This target is a protein of the TerB family, a group named for its link to bacterial tellurite resistance, and it comes from a Bacteroidota bacterium. The sequence used here may be a single domain of a longer protein.

Target sequence: MEQKDYILREVEKIGVMLQYLLGKMMPAKSVEEKKDISEEINNELFENIGYDIRSLLKIQKKEFNEIFKYNKGFNLENIELLAELLYKISQKKLNNSKEILQKSLELYEFVNKAGKTFSFDREKQIDKIKNEL

The site lies mostly on helices. Target residues Val16, Met17, Tyr20 and Leu22 offer greasy and aromatic surface, while Arg9, Glu10, Glu12, Lys13, Lys24 and Glu44 surround it with charges of both signs. A nearby loop adds Met26, Pro27, Ala28, Lys29 and Glu33.

The binder is a 71-residue minibinder that meets this site with two helices, joined by a short loop.

Starting binder sequence: SEEELEELEERLDYNLRFLALNRRLIERKEREGASEEDLAFLERFYRFAKKDERSLRRQIREAKAAIAAEQ

Predicted starting complex, target first:
Amino acid sequence: MEQKDYILREVEKIGVMLQYLLGKMMPAKSVEEKKDISEEINNELFENIGYDIRSLLKIQKKEFNEIFKYNKGFNLENIELLAELLYKISQKKLNNSKEILQKSLELYEFVNKAGKTFSFDREKQIDKIKNEL
Amino acid sequence: SEEELEELEERLDYNLRFLALNRRLIERKEREGASEEDLAFLERFYRFAKKDERSLRRQIREAKAAIAAEQ
């Protein structure tokens, strides 16, 4: 068996990181807890994908193909996880929440356009976001 | 509050599912001969989630005690 099948791929690493961060996105009760969670999210994102939330917001949707093609940690599944993370962050109703919600929508729509499979859950989420904007 | 307890229990449920899936992934990658660096990456998130589990269980105990004291 070729050893290539046994090597942890960048997509698996990024997937694990994003799934962990999604677990941190439960409602926070205090300003201190919200601040600590926000710092953890930004630190892990920057360390592992090279972008924190602020820099993600600066990416225009026309740039998505180029950015994600050059980052081996991003397959469509991870891009959708990132969209879900941004959605949950936007629900904290902090500064820039509408910009974050808009970016989440743009990522979900990118996955739709680039994807080859239908997802009822993704379509439902897109509709929900559009109603909230 | 009872709403707070419900949210904490939901967080713990997600956390426990993540721990189980990540443990199985680590064990599979060990059998497949993944590098120590790749295993260490996965183990770091497992350790983070184990720490979160302990904190969540403590918070749940505190929330239950607070509810009981109000009765």

Every structure and every outcome below was computed; none was measured in a laboratory. Each variant was compared with the reference, meaning the best design up to that point, and replaced it only if it was predicted to be better.

## Glutamate 10 to phenylalanine, arginine 11 to tyrosine, tyrosine 14 to glutamate

This variant carried three mutations on the binder's first helix, and it underperformed the reference in silico by a wide margin. The reference was unchanged. Binder Glu10 had only grazed target Met26, and Phe10 found no steady partner. Arg11 had paired with target Glu33 and lain against Met26; Tyr11 instead hydrogen-bonded to the backbone of Met25 and packed on Met25, Met26 and Pro27. Tyr14 had hydrogen-bonded to the backbone of target Gln19 and covered Leu22 and Gly23, all of which Glu14 gave up. That loss may have weighed most, but the three mutations were not separated.

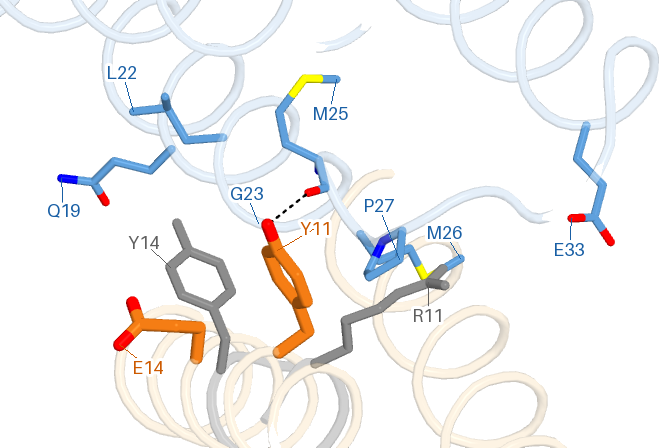
Arginine 11 to tyrosine and tyrosine 14 to glutamate, with the old side chains in gray, the new ones in orange and target residues including Gln19, Gly23, Met26 and Glu33 in blue. In every panel, a dashed line is a polar contact in that particular model; a bond that most other predictions lack is treated as absent in the text.

## Glycine 33 to asparagine

This loop mutation left predicted affinity essentially level, so the reference stayed in place. Neither Gly33 nor Asn33 had a steady contact with the target. The likely reason is simply that this part of the binder's loop sat away from the interface.

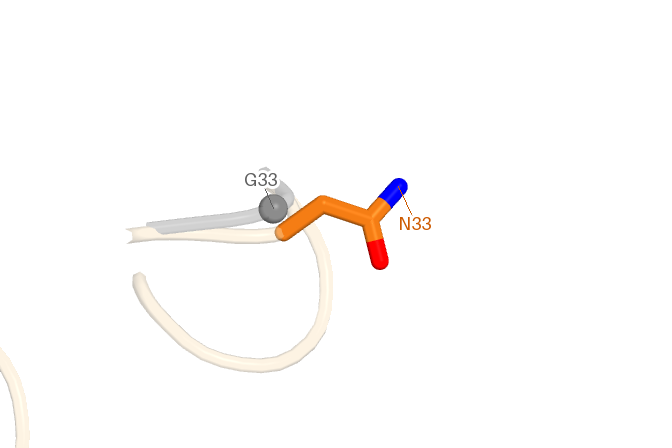
Glycine 33 to asparagine in the binder's loop, with no target residue close enough to be drawn.

## Glutamate 10 to methionine

Here position 10 changed alone, and the prediction could not separate the variant from the reference, which was kept. Glu10's slight touch on target Met26 disappeared, and Met10 gained nothing steady in its place. The modelled pose shifted a little, bringing binder Asp52 against target Lys24. With so little contact before or after, a neutral result is unsurprising.

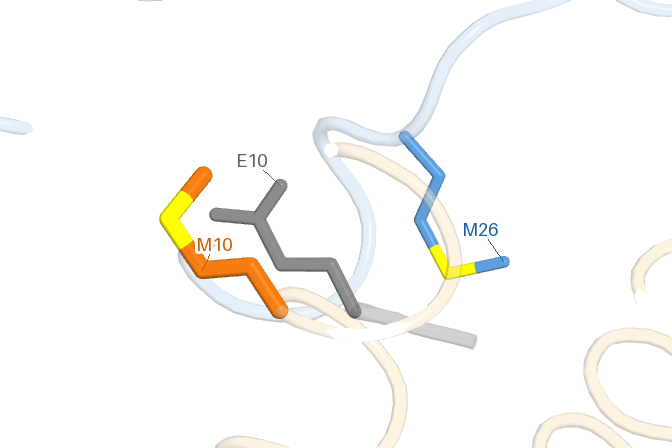
Glutamate 10 to methionine on the first helix, shown with target Met26.

## Phenylalanine 45 to alanine

This single mutation on the second helix was predicted to impair binding severely, and the reference held. Phe45 had packed on target Val16, Met17, Tyr20 and Glu44, reaching more of the greasy patch than any other binder side chain. With Ala45, the model no longer placed the binder confidently, so there are no reliable new contacts to describe. Alanine is probably too small to fill the space the aromatic ring had occupied.

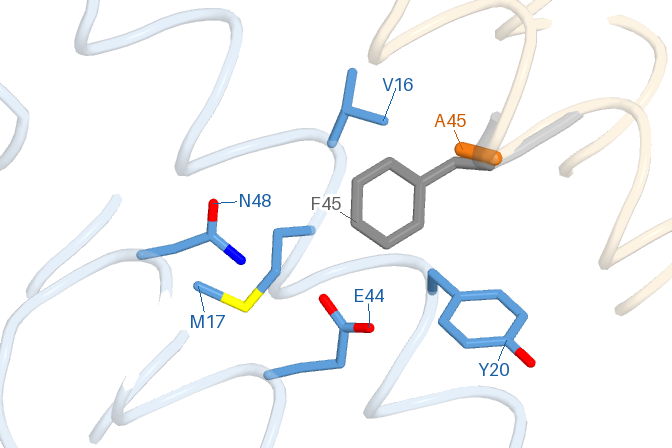
Phenylalanine 45 to alanine, laid onto the earlier design's pose, with target Val16, Met17, Tyr20, Glu44 and Asn48.

## Asparagine 22 to serine, aspartate 38 to glutamate, phenylalanine 41 to methionine

Together these mutations made the modelled interaction much weaker, and the variant was not carried forward. Asn22 had only brushed target Val16, and Ser22 lost even that. Asp38 had formed a salt bridge with target Lys13; Glu38 packed on Arg9 instead and sat near Glu12, a residue of the same charge. Phe41 had covered Lys13 and Asn48, whereas Met41 kept only Lys13. New contacts appeared at Leu25 and Arg44, but Leu42 came away from Val16. The lost charge pairing at position 38 may have contributed, though the variant cannot say which mutation did the damage.

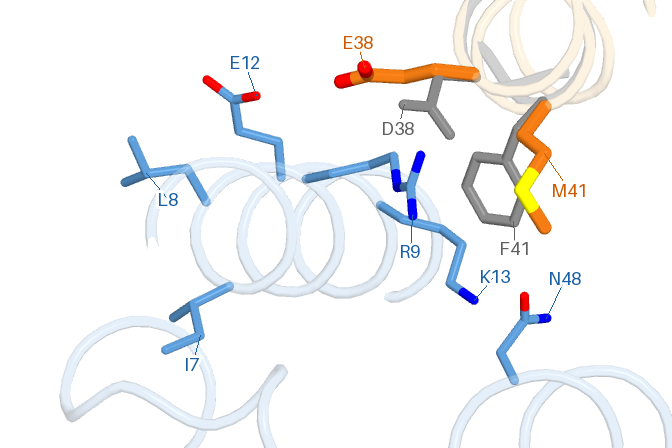
Aspartate 38 to glutamate and phenylalanine 41 to methionine, with target residues including Arg9, Glu12, Lys13 and Asn48.

## Leucine 25 to glutamine

This mutation on the first helix came out behind in the prediction, by a plain margin, and the reference stood. The contacts barely explain it. Both Leu25 and Gln25 lightly touched target Glu12 and Val16, and the variant even gained a salt bridge between binder Glu4 and target Lys29. One tentative reading is that a polar side chain suited the spot beside Val16 less well than a greasy one.

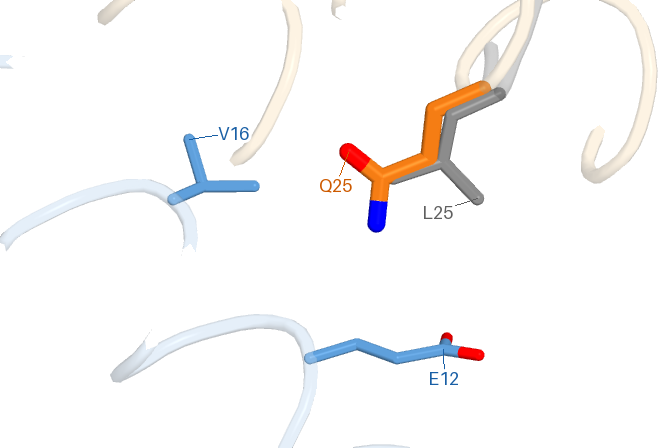
Leucine 25 to glutamine on the first helix, near target Glu12 and Val16.

## Arginine 11 to lysine

With this one mutation, the variant outperformed the reference in silico and became the new reference. Arg11 had packed on target Met26 and formed a salt bridge with Glu33. Lys11 kept its place on Met26, added packing on Lys24, and hydrogen-bonded to the backbone of both Lys24 and Met26, although the salt bridge was absent from this model. Both residues carry a positive charge, so the gain probably came from the slimmer lysine settling better against the backbone there.

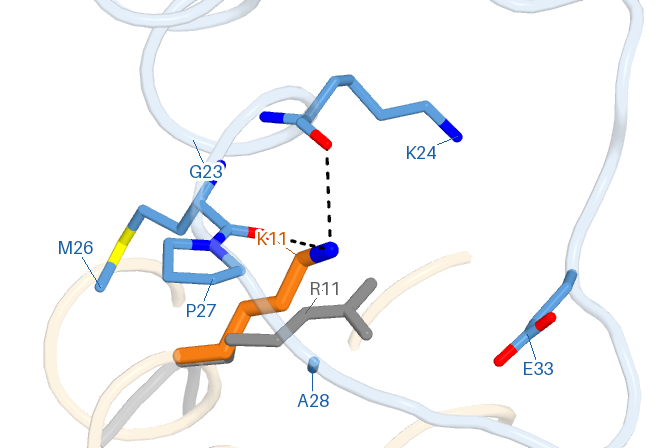
Arginine 11 to lysine on the first helix, with target residues including Lys24, Met26, Pro27 and Glu33.

## Asparagine 15 to phenylalanine

Adding an aromatic ring here made no real difference to predicted affinity, and the Lys11 design remained the reference. Asn15 had no steady contact with the target. Phe15 packed on target Tyr20, Gly23 and Lys24, which looks like a clear gain, yet binder Glu7 lost its packing on Ala28. The new contacts may have been offset by that loss; they did not, in any case, earn a better prediction.

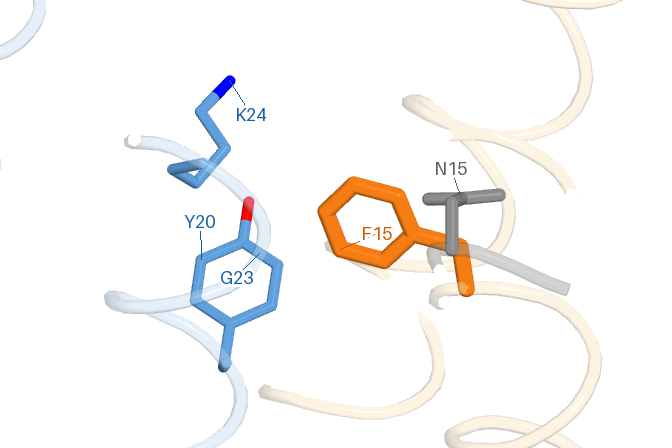
Asparagine 15 to phenylalanine on the first helix, with target Tyr20, Gly23 and Lys24.

## Glutamate 4 to arginine, glutamate 7 to aspartate, aspartate 52 to tryptophan

This combination was predicted to impair binding, and the reference was retained. At first sight the first helix did well. Arg4 swapped packing on target Lys29 for salt bridges with Glu32 and Glu33, and Asp7 added hydrogen bonds to Ser30 and to the backbone of Lys29 and Ser30. But Lys11 lost both of its backbone hydrogen bonds. On the second helix, Asp52 had hydrogen-bonded to target Tyr20 and paired with Lys24, while Trp52 only packed on Gly23 and Lys24. Losing these polar contacts may have outweighed the gains, but the mutations were not tested apart.

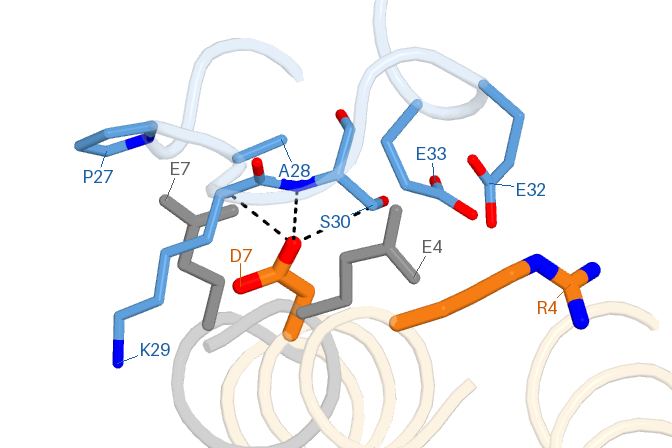
Glutamate 7 to aspartate and glutamate 4 to arginine, with target residues including Ala28, Lys29, Ser30, Glu32 and Glu33.

## Tyrosine 14 to tryptophan, phenylalanine 45 to aspartate, phenylalanine 48 to tyrosine

Predicted affinity decreased sharply with these three mutations, and the reference did not move. Tyr14 had hydrogen-bonded to the backbone of target Gln19 and packed on Gly23 and Met26; Phe45 had covered Val16, Met17, Tyr20 and Glu44; Phe48 had packed on Tyr20. The variant had no trustworthy pose, so its new contacts are unknown. A charged aspartate in the greasy patch, close to target Glu44, is a likely contributor, though not an isolated one.

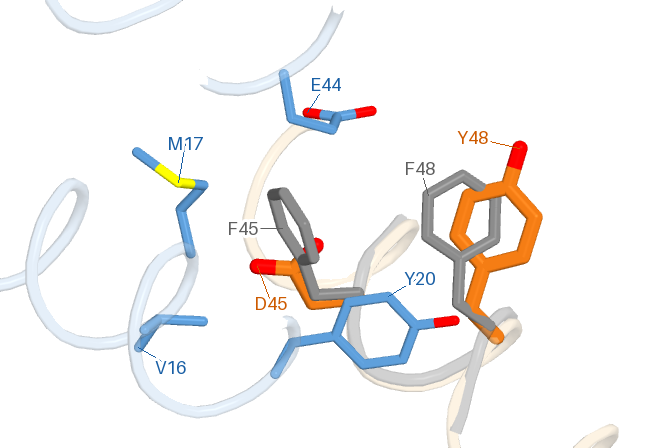
Phenylalanine 45 to aspartate and phenylalanine 48 to tyrosine, laid onto the earlier design's pose, with target Val16, Met17, Tyr20 and Glu44.

## Glutamate 10 to arginine, lysine 29 to glutamate, phenylalanine 45 to leucine

This variant fell far behind in the prediction, leaving the reference as it was. Arg10 touched target Met26 as faintly as Glu10 had. Lys29 had formed a salt bridge with target Glu12, and Glu29 formed one with Arg9 instead, so charge pairing survived with a different partner. Leu45 still packed on Val16 and Tyr20 but lost Met17 and Glu44, and binder Asp52 lost its hydrogen bond to Tyr20. The smaller side chain at 45 may have left the patch poorly filled, but the shared test leaves this open.

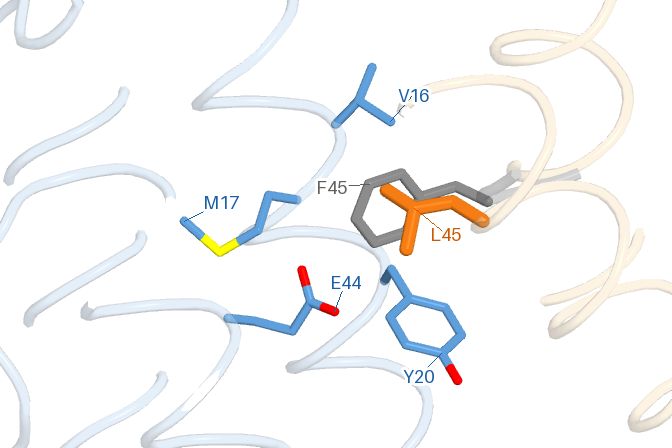
Phenylalanine 45 to leucine on the second helix, with target Val16, Met17, Tyr20 and Glu44.

## Leucine 21 to tyrosine

On its own, this mutation was predicted to be neutral, and the reference carried on. Leu21 had no steady contact with the target, and Tyr21 managed only a light touch on Val16 and Gln19. The position probably sat too far out for a larger side chain to matter much.

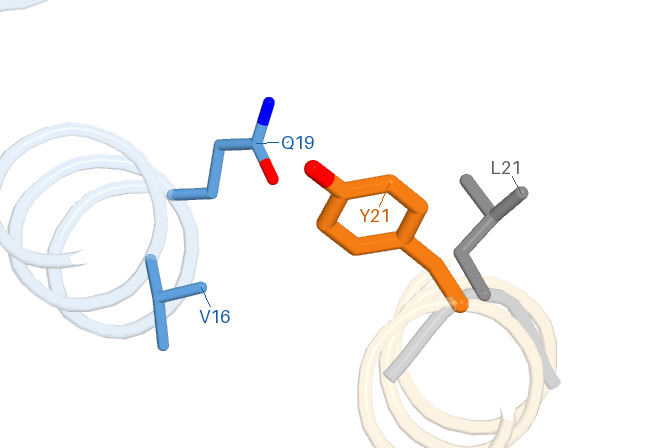
Leucine 21 to tyrosine on the first helix, with target Val16 and Gln19.

## Phenylalanine 18 to glutamate, phenylalanine 48 to tyrosine, alanine 49 to leucine

The modelled interaction became much weaker, and this variant was set aside. Phe18 had packed on target Val16, Gln19 and Tyr20, Phe48 had packed on Tyr20, and Ala49 had lightly touched Tyr20. No confident pose emerged, so the replacements' contacts cannot be read. Putting a charged glutamate where an aromatic ring had met Val16 and Tyr20 probably hurt, but its share cannot be separated from the others.

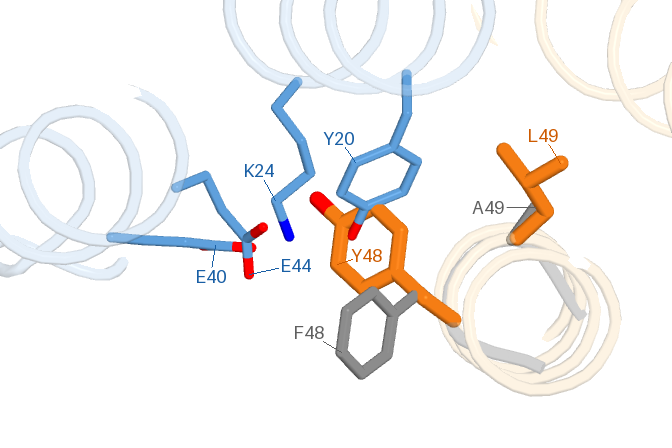
Phenylalanine 48 to tyrosine and alanine 49 to leucine, laid onto the earlier design's pose, with target Tyr20, Lys24, Glu40 and Glu44.

## Arginine 58 to histidine

Predicted affinity held steady with this second-helix mutation, and the reference was kept. Arg58 had formed a salt bridge with target Glu32, while His58 made no steady contact. The pairing evidently counted for little in the prediction, perhaps because it lay at the edge of the interface.

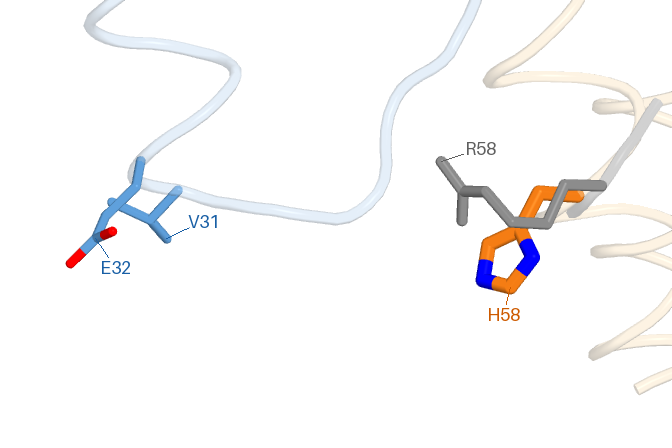
Arginine 58 to histidine on the second helix, with target Val31 and Glu32.

## Arginine 28 to histidine

Again the prediction put variant and reference about level, so nothing was carried forward. Arg28 had formed a salt bridge with target Glu12, and His28 had no steady contact. Binder Lys29 also paired with Glu12 in the reference, which may be why losing one of the two positive partners cost so little.

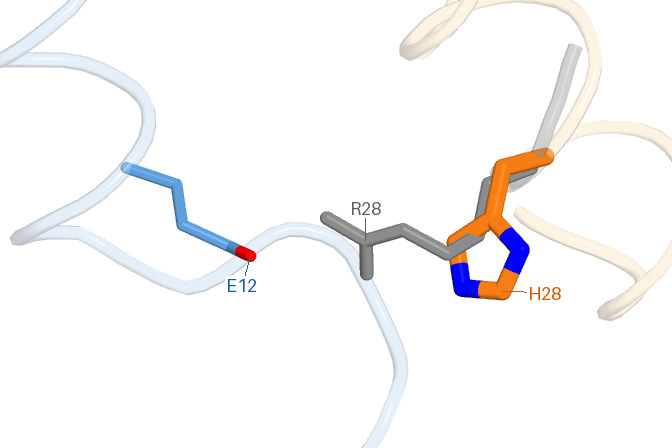
Arginine 28 to histidine on the first helix, with target Glu12.

## Aspartate 52 to valine

This lone mutation led to a large drop in predicted affinity, and the reference survived it. Asp52 had hydrogen-bonded to target Tyr20 and formed a salt bridge with Lys24. Val52 only lightly touched the same two residues. Valine has neither charge nor a polar group in its side chain, so it could replace neither interaction, which is the likely cause.

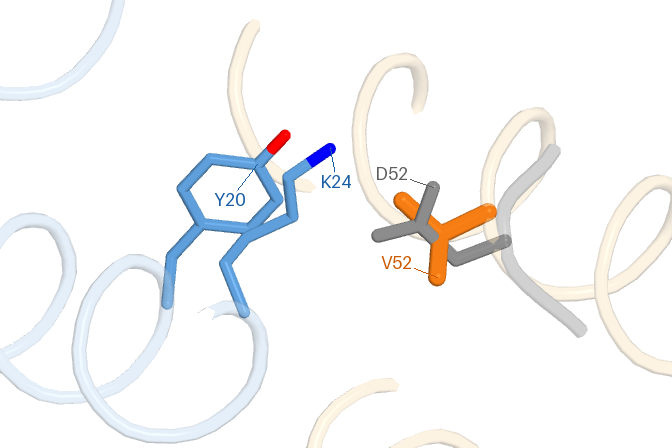
Aspartate 52 to valine on the second helix, with target Tyr20 and Lys24.

## Serine 35 to proline, glutamate 37 to arginine, phenylalanine 48 to leucine

This variant came out ahead in the prediction and became the reference. Ser35, in the binder's loop, had no steady contact, whereas Pro35 packed on target Arg9. Position 37 made no steady contact as either residue. Leu48 packed on Tyr20 just as Phe48 had. Nearby, binder Asp38 and Leu42 both gained packing on Lys13, although Asp38 also sat close to the like-charged Glu10. The added contact around Arg9 and Lys13 may explain the gain, but no single mutation can be credited.

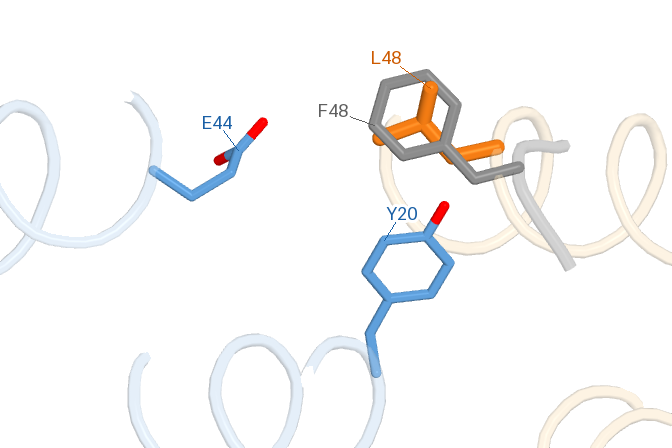
Phenylalanine 48 to leucine on the second helix, with target Tyr20 and Glu44.

## The final design

The last reference was the best design overall, and it was predicted to be far better than the starting binder. It combined lysine 11, proline 35, arginine 37 and leucine 48. In its confident modelled pose, Lys11 hydrogen-bonded to the backbone of target Met26 and also paired with Glu33.

Final binder sequence: SEEELEELEEKLDYNLRFLALNRRLIERKEREGAPERDLAFLERFYRLAKKDERSLRRQIREAKAAIAAEQ

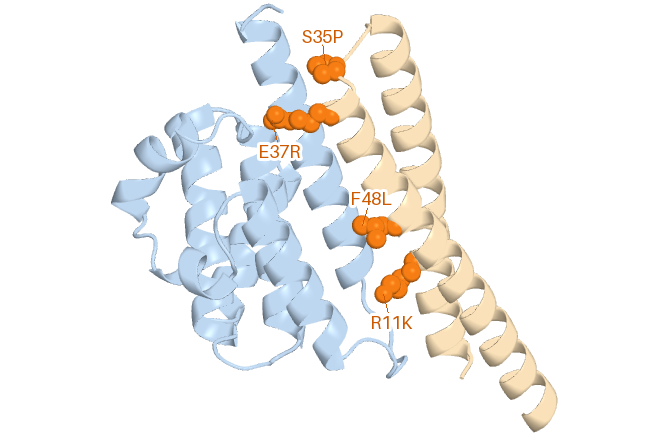
The whole final complex, with the target in pale blue, the binder in pale orange and the side chains that differ from the start as orange spheres.

## What this target wants from a binder

The predictions favor a large aromatic side chain at binder position 45, facing target Val16, Met17, Tyr20 and Glu44. Alanine alone was very costly there, and aspartate and leucine both appeared in combinations that fell far behind. Phe18 and Tyr14 serve neighboring parts of the surface and look worth keeping, though they were only ever changed alongside other residues.

Position 52 calls for an acidic side chain that can engage target Tyr20 and Lys24. Valine alone lost heavily, and tryptophan was part of a weaker combination. Position 11 favors lysine, which reaches the backbone around Met26 and did better than arginine in a direct comparison. Leucine is preferred to glutamine at 25, even though the contacts hardly show why.

Aspartate 38 and phenylalanine 41, both near target Lys13, are sensible to retain, but the evidence comes from a shared variant. Leucine at 48 and proline at 35 belong to the best design, again without individual proof.

Positions 10, 15, 21, 28, 33 and 58 each tolerated a single mutation with little predicted change, so they offer room for other goals. The main things to avoid are shrinking the aromatic at 45, placing charge in the greasy patch, and giving up the polar contacts of Asp52. An extra contact is not a gain in itself: Phe15 added several and the prediction did not improve.